A worked example: residue choices in a small helical binder against 3-dehydroquinate dehydratase

The target, bacterial 3-dehydroquinate dehydratase, has the sequence: MAPADPTDAARSRAAGTQRRARVMVVHGPNLDLLGEREPGIYGDTSLAELDARLVALGHELGVAVECAQSNAEGTLIDLLHRARRECDAVVINPGGYTHTSVALHDALRALAIPAVEVHLSNLYVREPMRQRSVTAAACRGVIMGLGLDSYLLALRHVVALAAEHAARAPEPAISRGAAPSTTHATTTEPA
The starting binder, a designed miniprotein of 93 residues, has the sequence: GPSAEERRRAIIRLVRRLERLLSEIPVEGEPENVDELAAEMERRLVELAPGVDSRRLRRELRRFRRAYRRMSPEDQEFMDELMAQMLRRLQAA

Modelled complex:
Amino acid sequence: MAPADPTDAARSRAAGTQRRARVMVVHGPNLDLLGEREPGIYGDTSLAELDARLVALGHELGVAVECAQSNAEGTLIDLLHRARRECDAVVINPGGYTHTSVALHDALRALAIPAVEVHLSNLYVREPMRQRSVTAAACRGVIMGLGLDSYLLALRHVVALAAEHAARAPEPAISRGAAPSTTHATTTEPA
Amino acid sequence: GPSAEERRRAIIRLVRRLERLLSEIPVEGEPENVDELAAEMERRLVELAPGVDSRRLRRELRRFRRAYRRMSPEDQEFMDELMAQMLRRLQAA
């Protein structure tokens, strides 16, 4: 994977802006049912509404937010691998995989970008099987028990971390069809 | 006029309505913005079988395109981001 063109960073600084940091928000199993089942536990806001609020907050804070949901462990791992390449931070609710998935823990450890784990409910008042997180040790921190605010506060926290990472990390290569060793400057090179 | 928060809430409601239109007029591809998506949906309406209320749907699509074109570039970018998120969610399901 080729690093971002240094000329793009210089042009952004000359214009008084840096490249926009990117955060991936990952929702694990069963979160696609948010707002439809057990509203006494999870509230009545849909996942689409939560995602819209996260995108809006990112827009307000100058951060691009992408949200993704899967019930499948392998897909969640693939999303984290993509975030490793394309994003500057992760907010993740691993769903039930929080308590069992060494594979997801390992994917989080491999990210090389900050990740914050979130939960809508307070895990310590749930069933004993839910009170241990396998994945949290691979994350920067955990916010739980605050409903949707768990996500929103996590996003606010990682904005500065993501911006710091974006300032040091080159923009992912945007040359299409070019070899990684070939230099493409977006300011001087035809696409 | 309306605050930035009020405009953002209105845009979120518009994207939810756009999602419902998509359920009636499915399209494929990766449109770059809301205007491109709406234009593709208008083209698809010509191809849909009898039984689709094409007059109502065409009117709604024209309304979306007019509303989008009147937005500031910042509001357009926000709506485009929400559209992209919506499309990713629908394709992943």

The enzyme catalyses a step of the shikimate pathway, which bacteria use to make aromatic amino acids. The binder lies against one target helix, where Ala48, Glu49, Ala52, Val55, Ala56 and His59 are exposed, and reaches Glu66 and Cys67 on a neighbouring strand and Arg20 in a loop. The site is thus a run of small nonpolar residues bordered by charged ones. Every structure and every verdict on binding below comes from computation; nothing was measured.

Two binder helices do the work. From helix 1, Ile12 rests against target Ala52, and Arg16 forms a salt bridge with target Glu49. Helix 4 supplies the rest. Its Glu77 and Glu81 both pair with target Arg20, Phe78 covers target Val55, Ala56 and His59, and Leu82 sits on target Ala52 and Val55. Further along, Gln85 lies against target Val55 and Cys67 and hydrogen-bonds to the backbone of Cys67, Arg88 forms a salt bridge with target Glu66, and Arg89 covers target Ala48. Each trial below alters the working design, meaning the best version so far, and is compared with it.

Trial 1 sets the substitutions Ile12Leu + Glu74Gln + Arg88Glu against the starting design, and the combination is predicted to underperform it by a wide margin. The variant has no dependable modelled placement on the target, so its new contacts cannot be read. Beforehand, Ile12 touches target Ala52, Glu74 makes only marginal contact with target His59, and Arg88 pairs with target Glu66. Arg88Glu probably hurts, since it sets a negative charge near another, but the three changes are not separated. The starting design remains the working design.

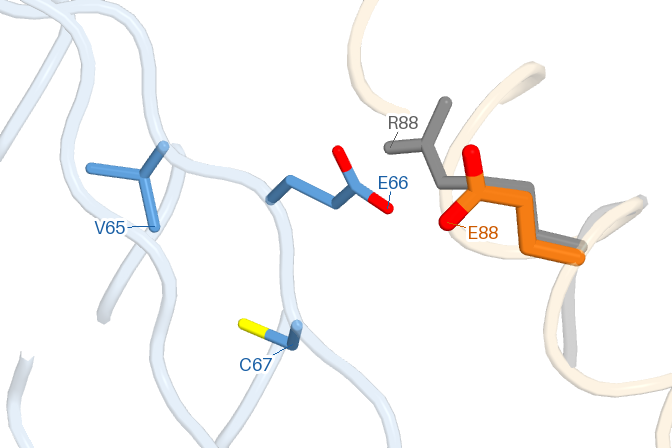
Close-up of Arg88Glu, laid onto the earlier design's pose, with the old side chain in gray, the new one in orange and target residues Val65, Glu66 and Cys67 in blue. The close-ups each come from a single predicted structure, whose polar contacts are dashed; a bond that most other predictions lack is treated as absent in the text.

In trial 2, Glu81Trp, compared with the working design, is predicted to reduce affinity for the target greatly. Glu81, on helix 4, forms a salt bridge with target Arg20; with Trp81 the model no longer settles on a reliable placement. One possible reason is size, as tryptophan is far bulkier than glutamate and may not fit among its present neighbours. Glu81 stays.

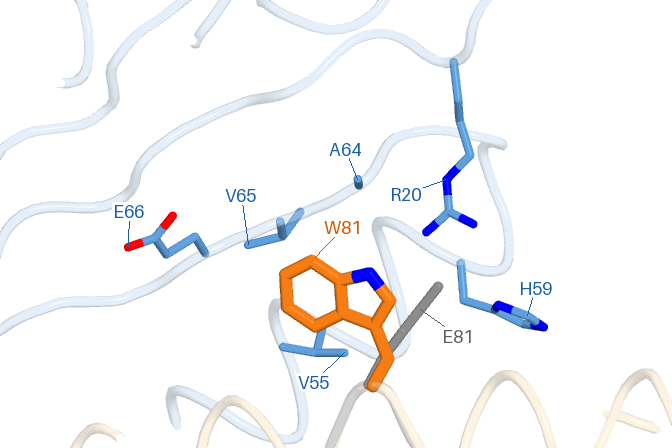
Close-up of Glu81Trp, laid onto the earlier design's pose, with target residues Arg20, Val55, His59, Ala64, Val65 and Glu66.

Trial 3 tests Glu81Asp at the same position, and binding of the target by this binder is predicted to improve. Asp81 keeps the salt bridge with target Arg20, while the binder as a whole shifts somewhat on the surface. The charge is unchanged and the side chain is shorter, which may suit the space better, though the contact at this position is of the same kind as before. The working design now carries Asp81.

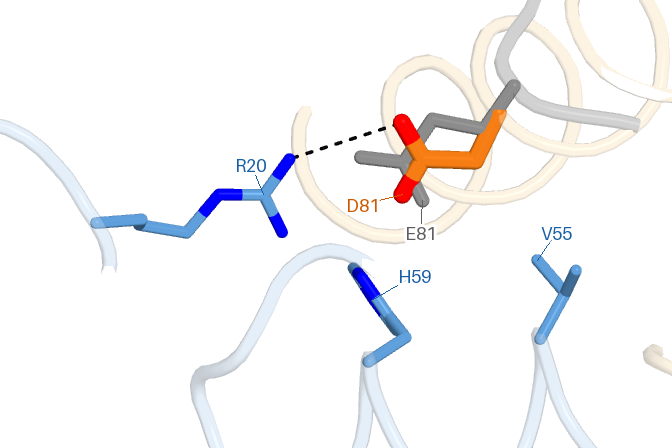
Close-up of Glu81Asp, with target residues Arg20, Val55 and His59.

In trial 4, the Glu30Trp variant shows essentially unchanged predicted binding to the target. Residue 30 lies in a loop of the binder and has no steady target contact with either side chain. The pose moves a little: Glu77 now also lies against target Arg20, while Gln85 no longer touches target Val55. A position away from the interface would be expected to matter little, and Glu30 is retained.

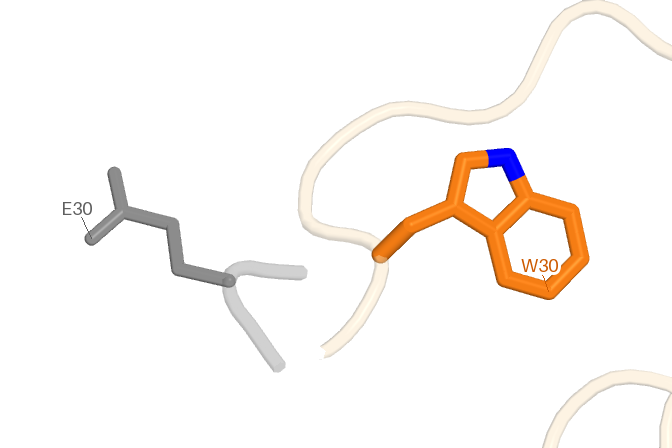
Close-up of Glu30Trp, with the old binder laid onto the new pose and no target residue near enough to be drawn.

Trial 5 sets Glu77Lys + Asp81His + Leu82Ile against the working design, which it is predicted to underperform by far. Before the change, Glu77 contacts and hydrogen-bonds to target His59, Asp81 pairs with target Arg20, and Leu82 covers target Ala52 and Val55. Afterwards there is no trustworthy pose to compare. Replacing two acidic residues near a target arginine, one of them with a positive lysine, is a likely cause, but no single substitution can be blamed. None is kept.

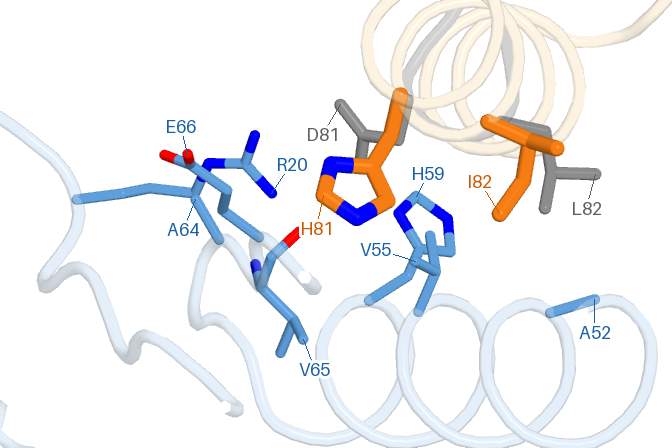
Close-up of Asp81His and Leu82Ile, laid onto the earlier design's pose, with target residues that include Arg20, Ala52, Val55 and His59.

In trial 6, Glu30Phe + Arg88Met + Gln91Glu, compared with the working design, is predicted to reduce affinity for the target. Residues 30 and 91 have no steady target contact before or after. Met88 still lies against target Glu66 but cannot keep the salt bridge that Arg88 made there, and the pose shifts. Losing that charge pairing is a plausible reason, although the substitutions were made together. Arg88 and the other two original residues remain.

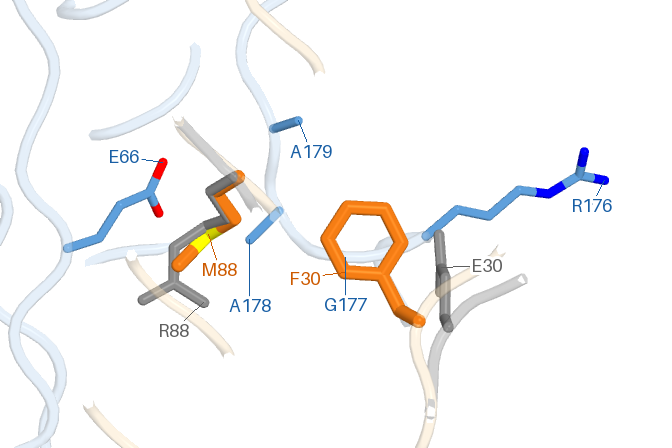
Close-up of Arg88Met and Glu30Phe, with the old binder laid onto the new pose and target residues Glu66, Arg176, Gly177, Ala178 and Ala179.

Trial 7 combines Ser23Ala + Glu30Gly + Gln85Glu, and binding of the target by this binder is predicted to deteriorate sharply. Ser23 and Glu30 touch nothing steadily on the target. Gln85 is busy: it contacts target Val55 and Cys67, and hydrogen-bonds to target Asp51 and to the backbone of Cys67. The variant yields no reliable pose. A negative Glu85 near target Asp51 would be expected to be unfavourable, but the trial does not isolate it. The working design is unaltered.

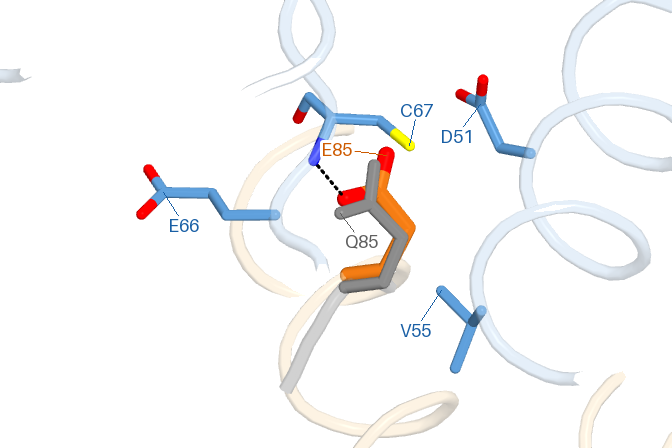
Close-up of Gln85Glu, with target residues Asp51, Val55, Glu66 and Cys67.

In trial 8, the Phe78Leu variant shows much improved predicted binding to the target. Phe78 lies against target Val55, Ala56 and His59. Leu78 gives up Val55 but keeps the other two, and its backbone gains a hydrogen bond to His59. The pose shifts, and on helix 1 Arg8 now forms a salt bridge with target Glu60. The smaller nonpolar side chain may simply fit this surface better. Leu78 joins Asp81 in the working design.

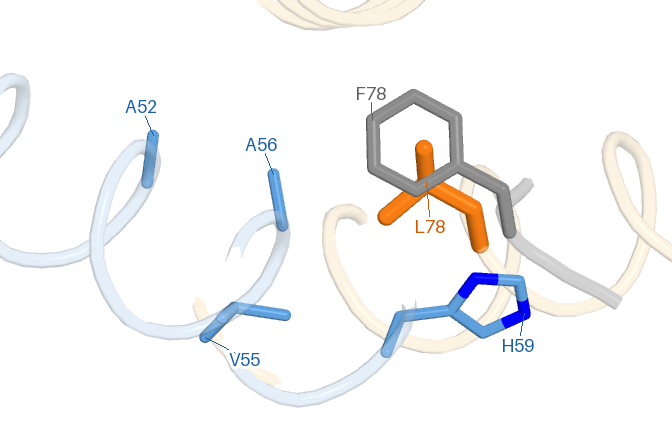
Close-up of Phe78Leu, with target residues Ala52, Val55, Ala56 and His59.

Trial 9 sets Ile12Leu + Leu87Glu + Arg88Leu against the working design, and the set is predicted to underperform it by a wide margin. Leu12 still touches target Ala52, residue 87 has no steady contact either way, and Leu88, like Arg88, lies against target Glu66. Elsewhere, Glu77 loses its hydrogen bond to target His59. Contact at 88 survives but its positive charge does not, which may matter beside an acidic residue; the joint test leaves this open. All three substitutions are dropped.

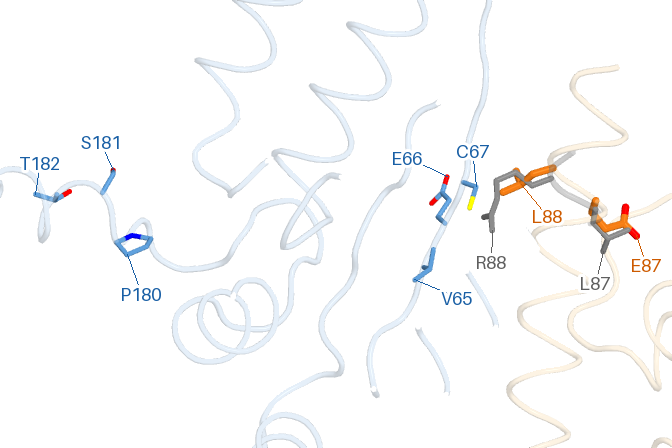
Close-up of Arg88Leu and Leu87Glu, with target residues Val65, Glu66, Cys67, Pro180, Ser181 and Thr182.

In trial 10, Arg88Tyr alone, compared with the working design, is predicted to reduce affinity for the target. Tyr88 leaves target Glu66 and lies against target Ala68 instead. The pose shifts, and Glu77 again loses its hydrogen bond to target His59. Tyrosine offers a large aromatic surface but no positive charge for Glu66, a likely part of the loss. Arg88 stays.

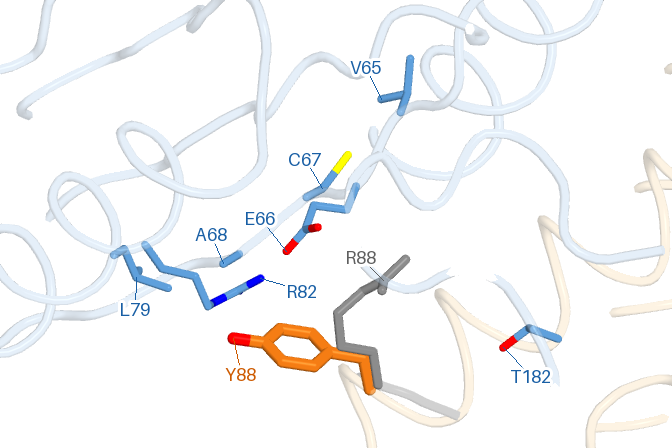
Close-up of Arg88Tyr, with target residues that include Glu66, Cys67, Ala68 and Leu79.

Trial 11 tests Glu74Ala, and binding of the target by this binder is predicted to remain comparable. Glu74 touches target His59 with its side chain and hydrogen-bonds to it through its backbone. Ala74 loses the first contact and keeps the second, so the side chain appears to add little here. Glu74 is retained.

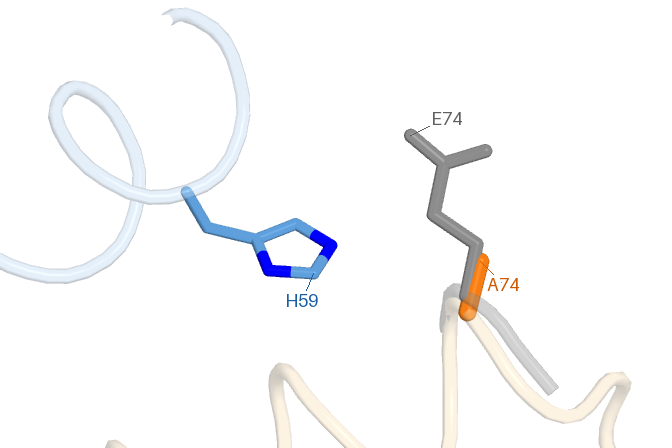
Close-up of Glu74Ala, with target residue His59.

In trial 12, the Glu77Gln variant shows about the same predicted binding to the target. Gln77 still lies against target Arg20 and His59, but the salt bridge with Arg20 and the hydrogen bond to His59 are gone, and the pose shifts. Asp81 still offers a negative charge to Arg20, which may explain why the loss is tolerated. The working design keeps Glu77.

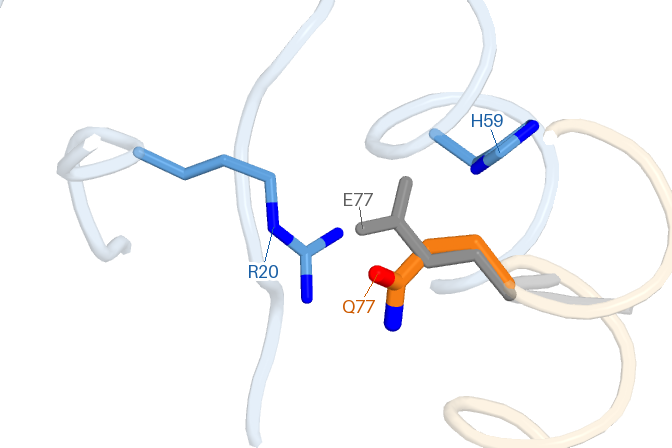
Close-up of Glu77Gln, with target residues Arg20 and His59.

Trial 13 sets Asp81Gln against the working design, and it is predicted to underperform it by far. Asp81 pairs with target Arg20; Gln81 has only marginal contact with target Val55. The pose shifts and Glu77 loses its hydrogen bond to target His59. Glutamine is polar but uncharged, so it cannot replace the salt bridge, and it gains almost no contact in exchange. Asp81 remains.

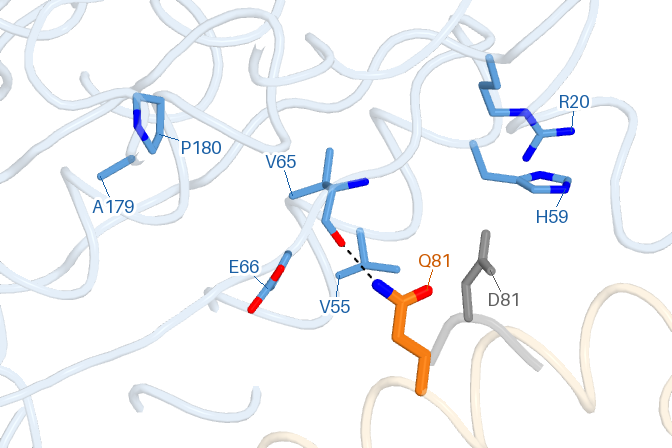
Close-up of Asp81Gln, with target residues that include Arg20, Val55, His59 and Glu66.

In trial 14, Arg88His, compared with the working design, is predicted to reduce affinity for the target. His88 leaves target Glu66 and makes only slight contact with target Cys67 and Ala68. The pose shifts, and the backbone of Glu74 loses its hydrogen bond to target His59. Histidine is shorter than arginine and less reliably charged, so it is probably a poorer partner for Glu66. Arg88 is kept.

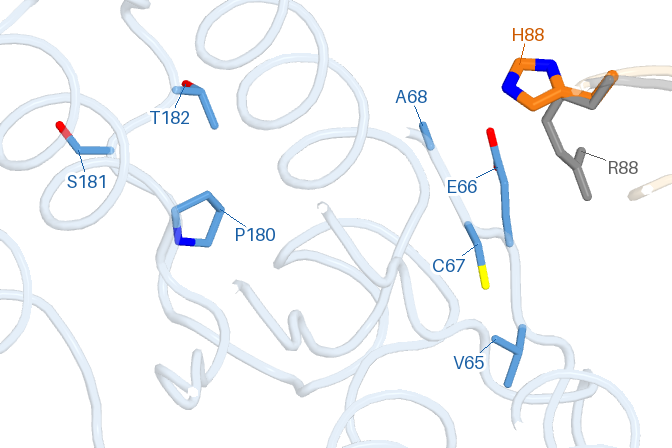
Close-up of Arg88His, with target residues that include Glu66, Cys67, Ala68 and Pro180.

Trial 15 combines Arg8Asn + Glu30Asn + Asp81Trp, and binding of the target by this binder is predicted to improve. Asn8 still touches target Ala56 but gives up the salt bridge with target Glu60, and residue 30 remains without steady contact. Trp81 exchanges the salt bridge with target Arg20 for broad contact with Arg20, Val55, His59, Val63 and Ala64. The pose shifts, and Glu74 loses its backbone hydrogen bond to target His59. Tryptophan fared badly here in trial 2, when its neighbour was Phe78; the smaller Leu78 may leave it room, though the two accompanying changes could also contribute. All three substitutions enter the working design.

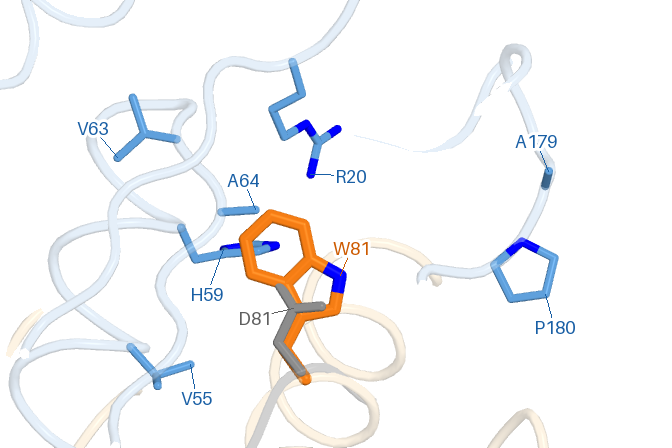
Close-up of Asp81Trp, with target residues that include Arg20, Val55, His59, Val63 and Ala64.

In trial 16, the Asn8Leu + Glu77Arg + Leu78Met variant shows greatly reduced predicted binding to the target. Asn8 and Leu78 both lie against target Ala56, Leu78 also against His59, and Glu77 pairs with target Arg20 and hydrogen-bonds to His59. No dependable pose remains after the change. Arg77 would face target Arg20 with like charge, a probable source of trouble, but the other two substitutions cannot be cleared. The working design stands.

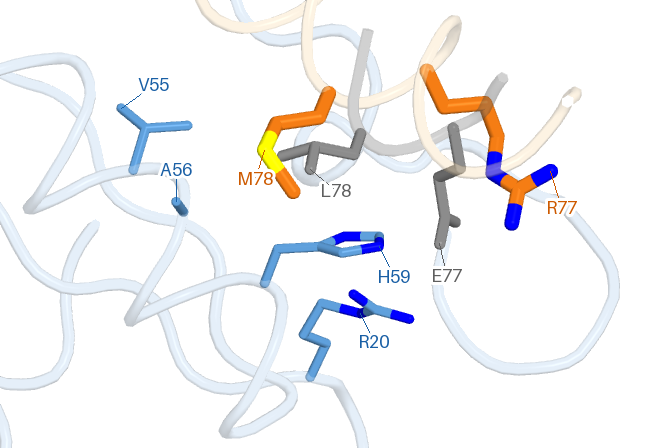
Close-up of Leu78Met and Glu77Arg, with target residues Arg20, Val55, Ala56 and His59.

Trial 17 sets Glu77His alone against the working design, and it is predicted to underperform it by a wide margin. His77 still lies against target His59, but the salt bridge with target Arg20 and the hydrogen bond to His59 disappear. The pose shifts and Trp81 loses contact with target Val55. With Trp81 in place of Asp81, Glu77 is the only acidic partner left for Arg20, so its charge may now matter more than it did in trial 12. Glu77 stays.

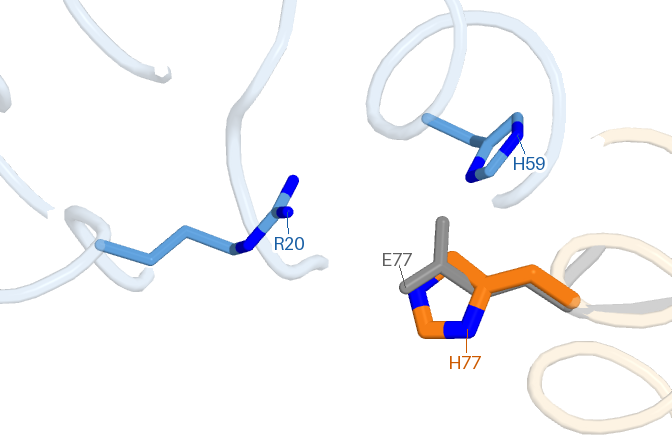
Close-up of Glu77His, with target residues Arg20 and His59.

In trial 18, Arg88Ile, compared with the working design, is predicted to reduce affinity for the target greatly. Arg88 lies against target Glu66; with Ile88 the model finds no reliable placement. An uncharged, nonpolar side chain is likely to be a poor match for an acidic residue. Arg88 is kept.

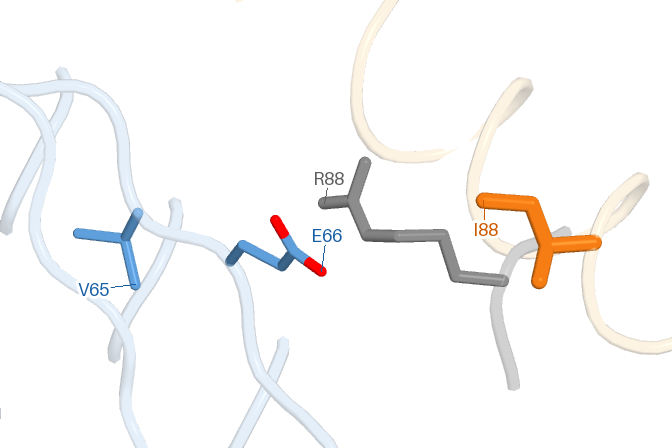
Close-up of Arg88Ile, laid onto the earlier design's pose, with target residues Val65 and Glu66.

The best design overall is therefore the one from trial 15, which differs from the start by Arg8Asn + Glu30Asn + Phe78Leu + Glu81Trp and is predicted to bind far better than it. Its sequence is: GPSAEERNRAIIRLVRRLERLLSEIPVEGNPENVDELAAEMERRLVELAPGVDSRRLRRELRRFRRAYRRMSPEDQELMDWLMAQMLRRLQAA

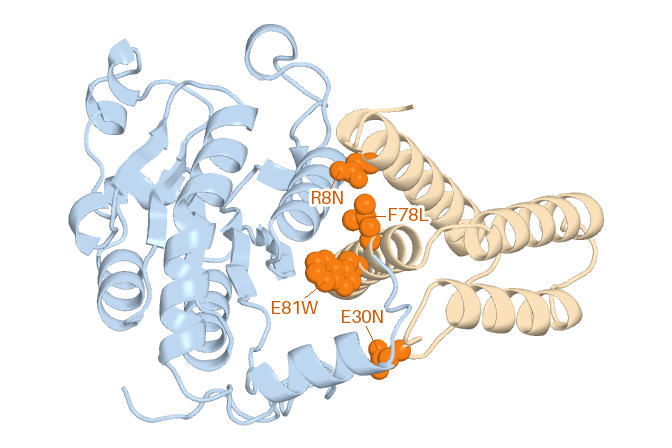
The whole final complex, with the target in pale blue, the binder in pale orange and the side chains that differ from the start as orange spheres.

What the predictions favor for this target is a helix that matches its small nonpolar patch and answers the charges around it. Position 88 gives the steadiest lesson: it favors arginine, beside target Glu66. Tyrosine, histidine and isoleucine each lose when tested alone, and glutamate, methionine and leucine appear only in losing combinations.

Position 77 favors glutamate, facing target Arg20 and His59. Glutamine is tolerated while Asp81 is present, but was not tried beside Trp81, where histidine costs a great deal. Lysine and arginine occur only in losing sets, yet positive charge here is best avoided.

Position 78 favors leucine over phenylalanine, against target Ala56 and His59; methionine is unresolved. Position 81 depends on its surroundings. Aspartate beats glutamate in the starting background, and glutamine is poor. Tryptophan fails beside Phe78 but belongs to the best design beside Leu78, with the share owed to Asn8 and Asn30 unknown.

At position 85, glutamine makes several contacts, and glutamate is a doubtful choice near target Asp51, though it was tested only in company. Ile12 and Leu82 cover target Ala52, and their replacements were likewise never isolated. Arg16 and Arg89 keep their contacts throughout the successful designs but were never varied. Positions 30 and 74 look permissive, since Glu30Trp and Glu74Ala change little. The broad advice is to keep positive charge near Glu66 and negative charge near Arg20, to fit modest nonpolar side chains over the alanines, and to retest a large aromatic residue whenever its neighbours change.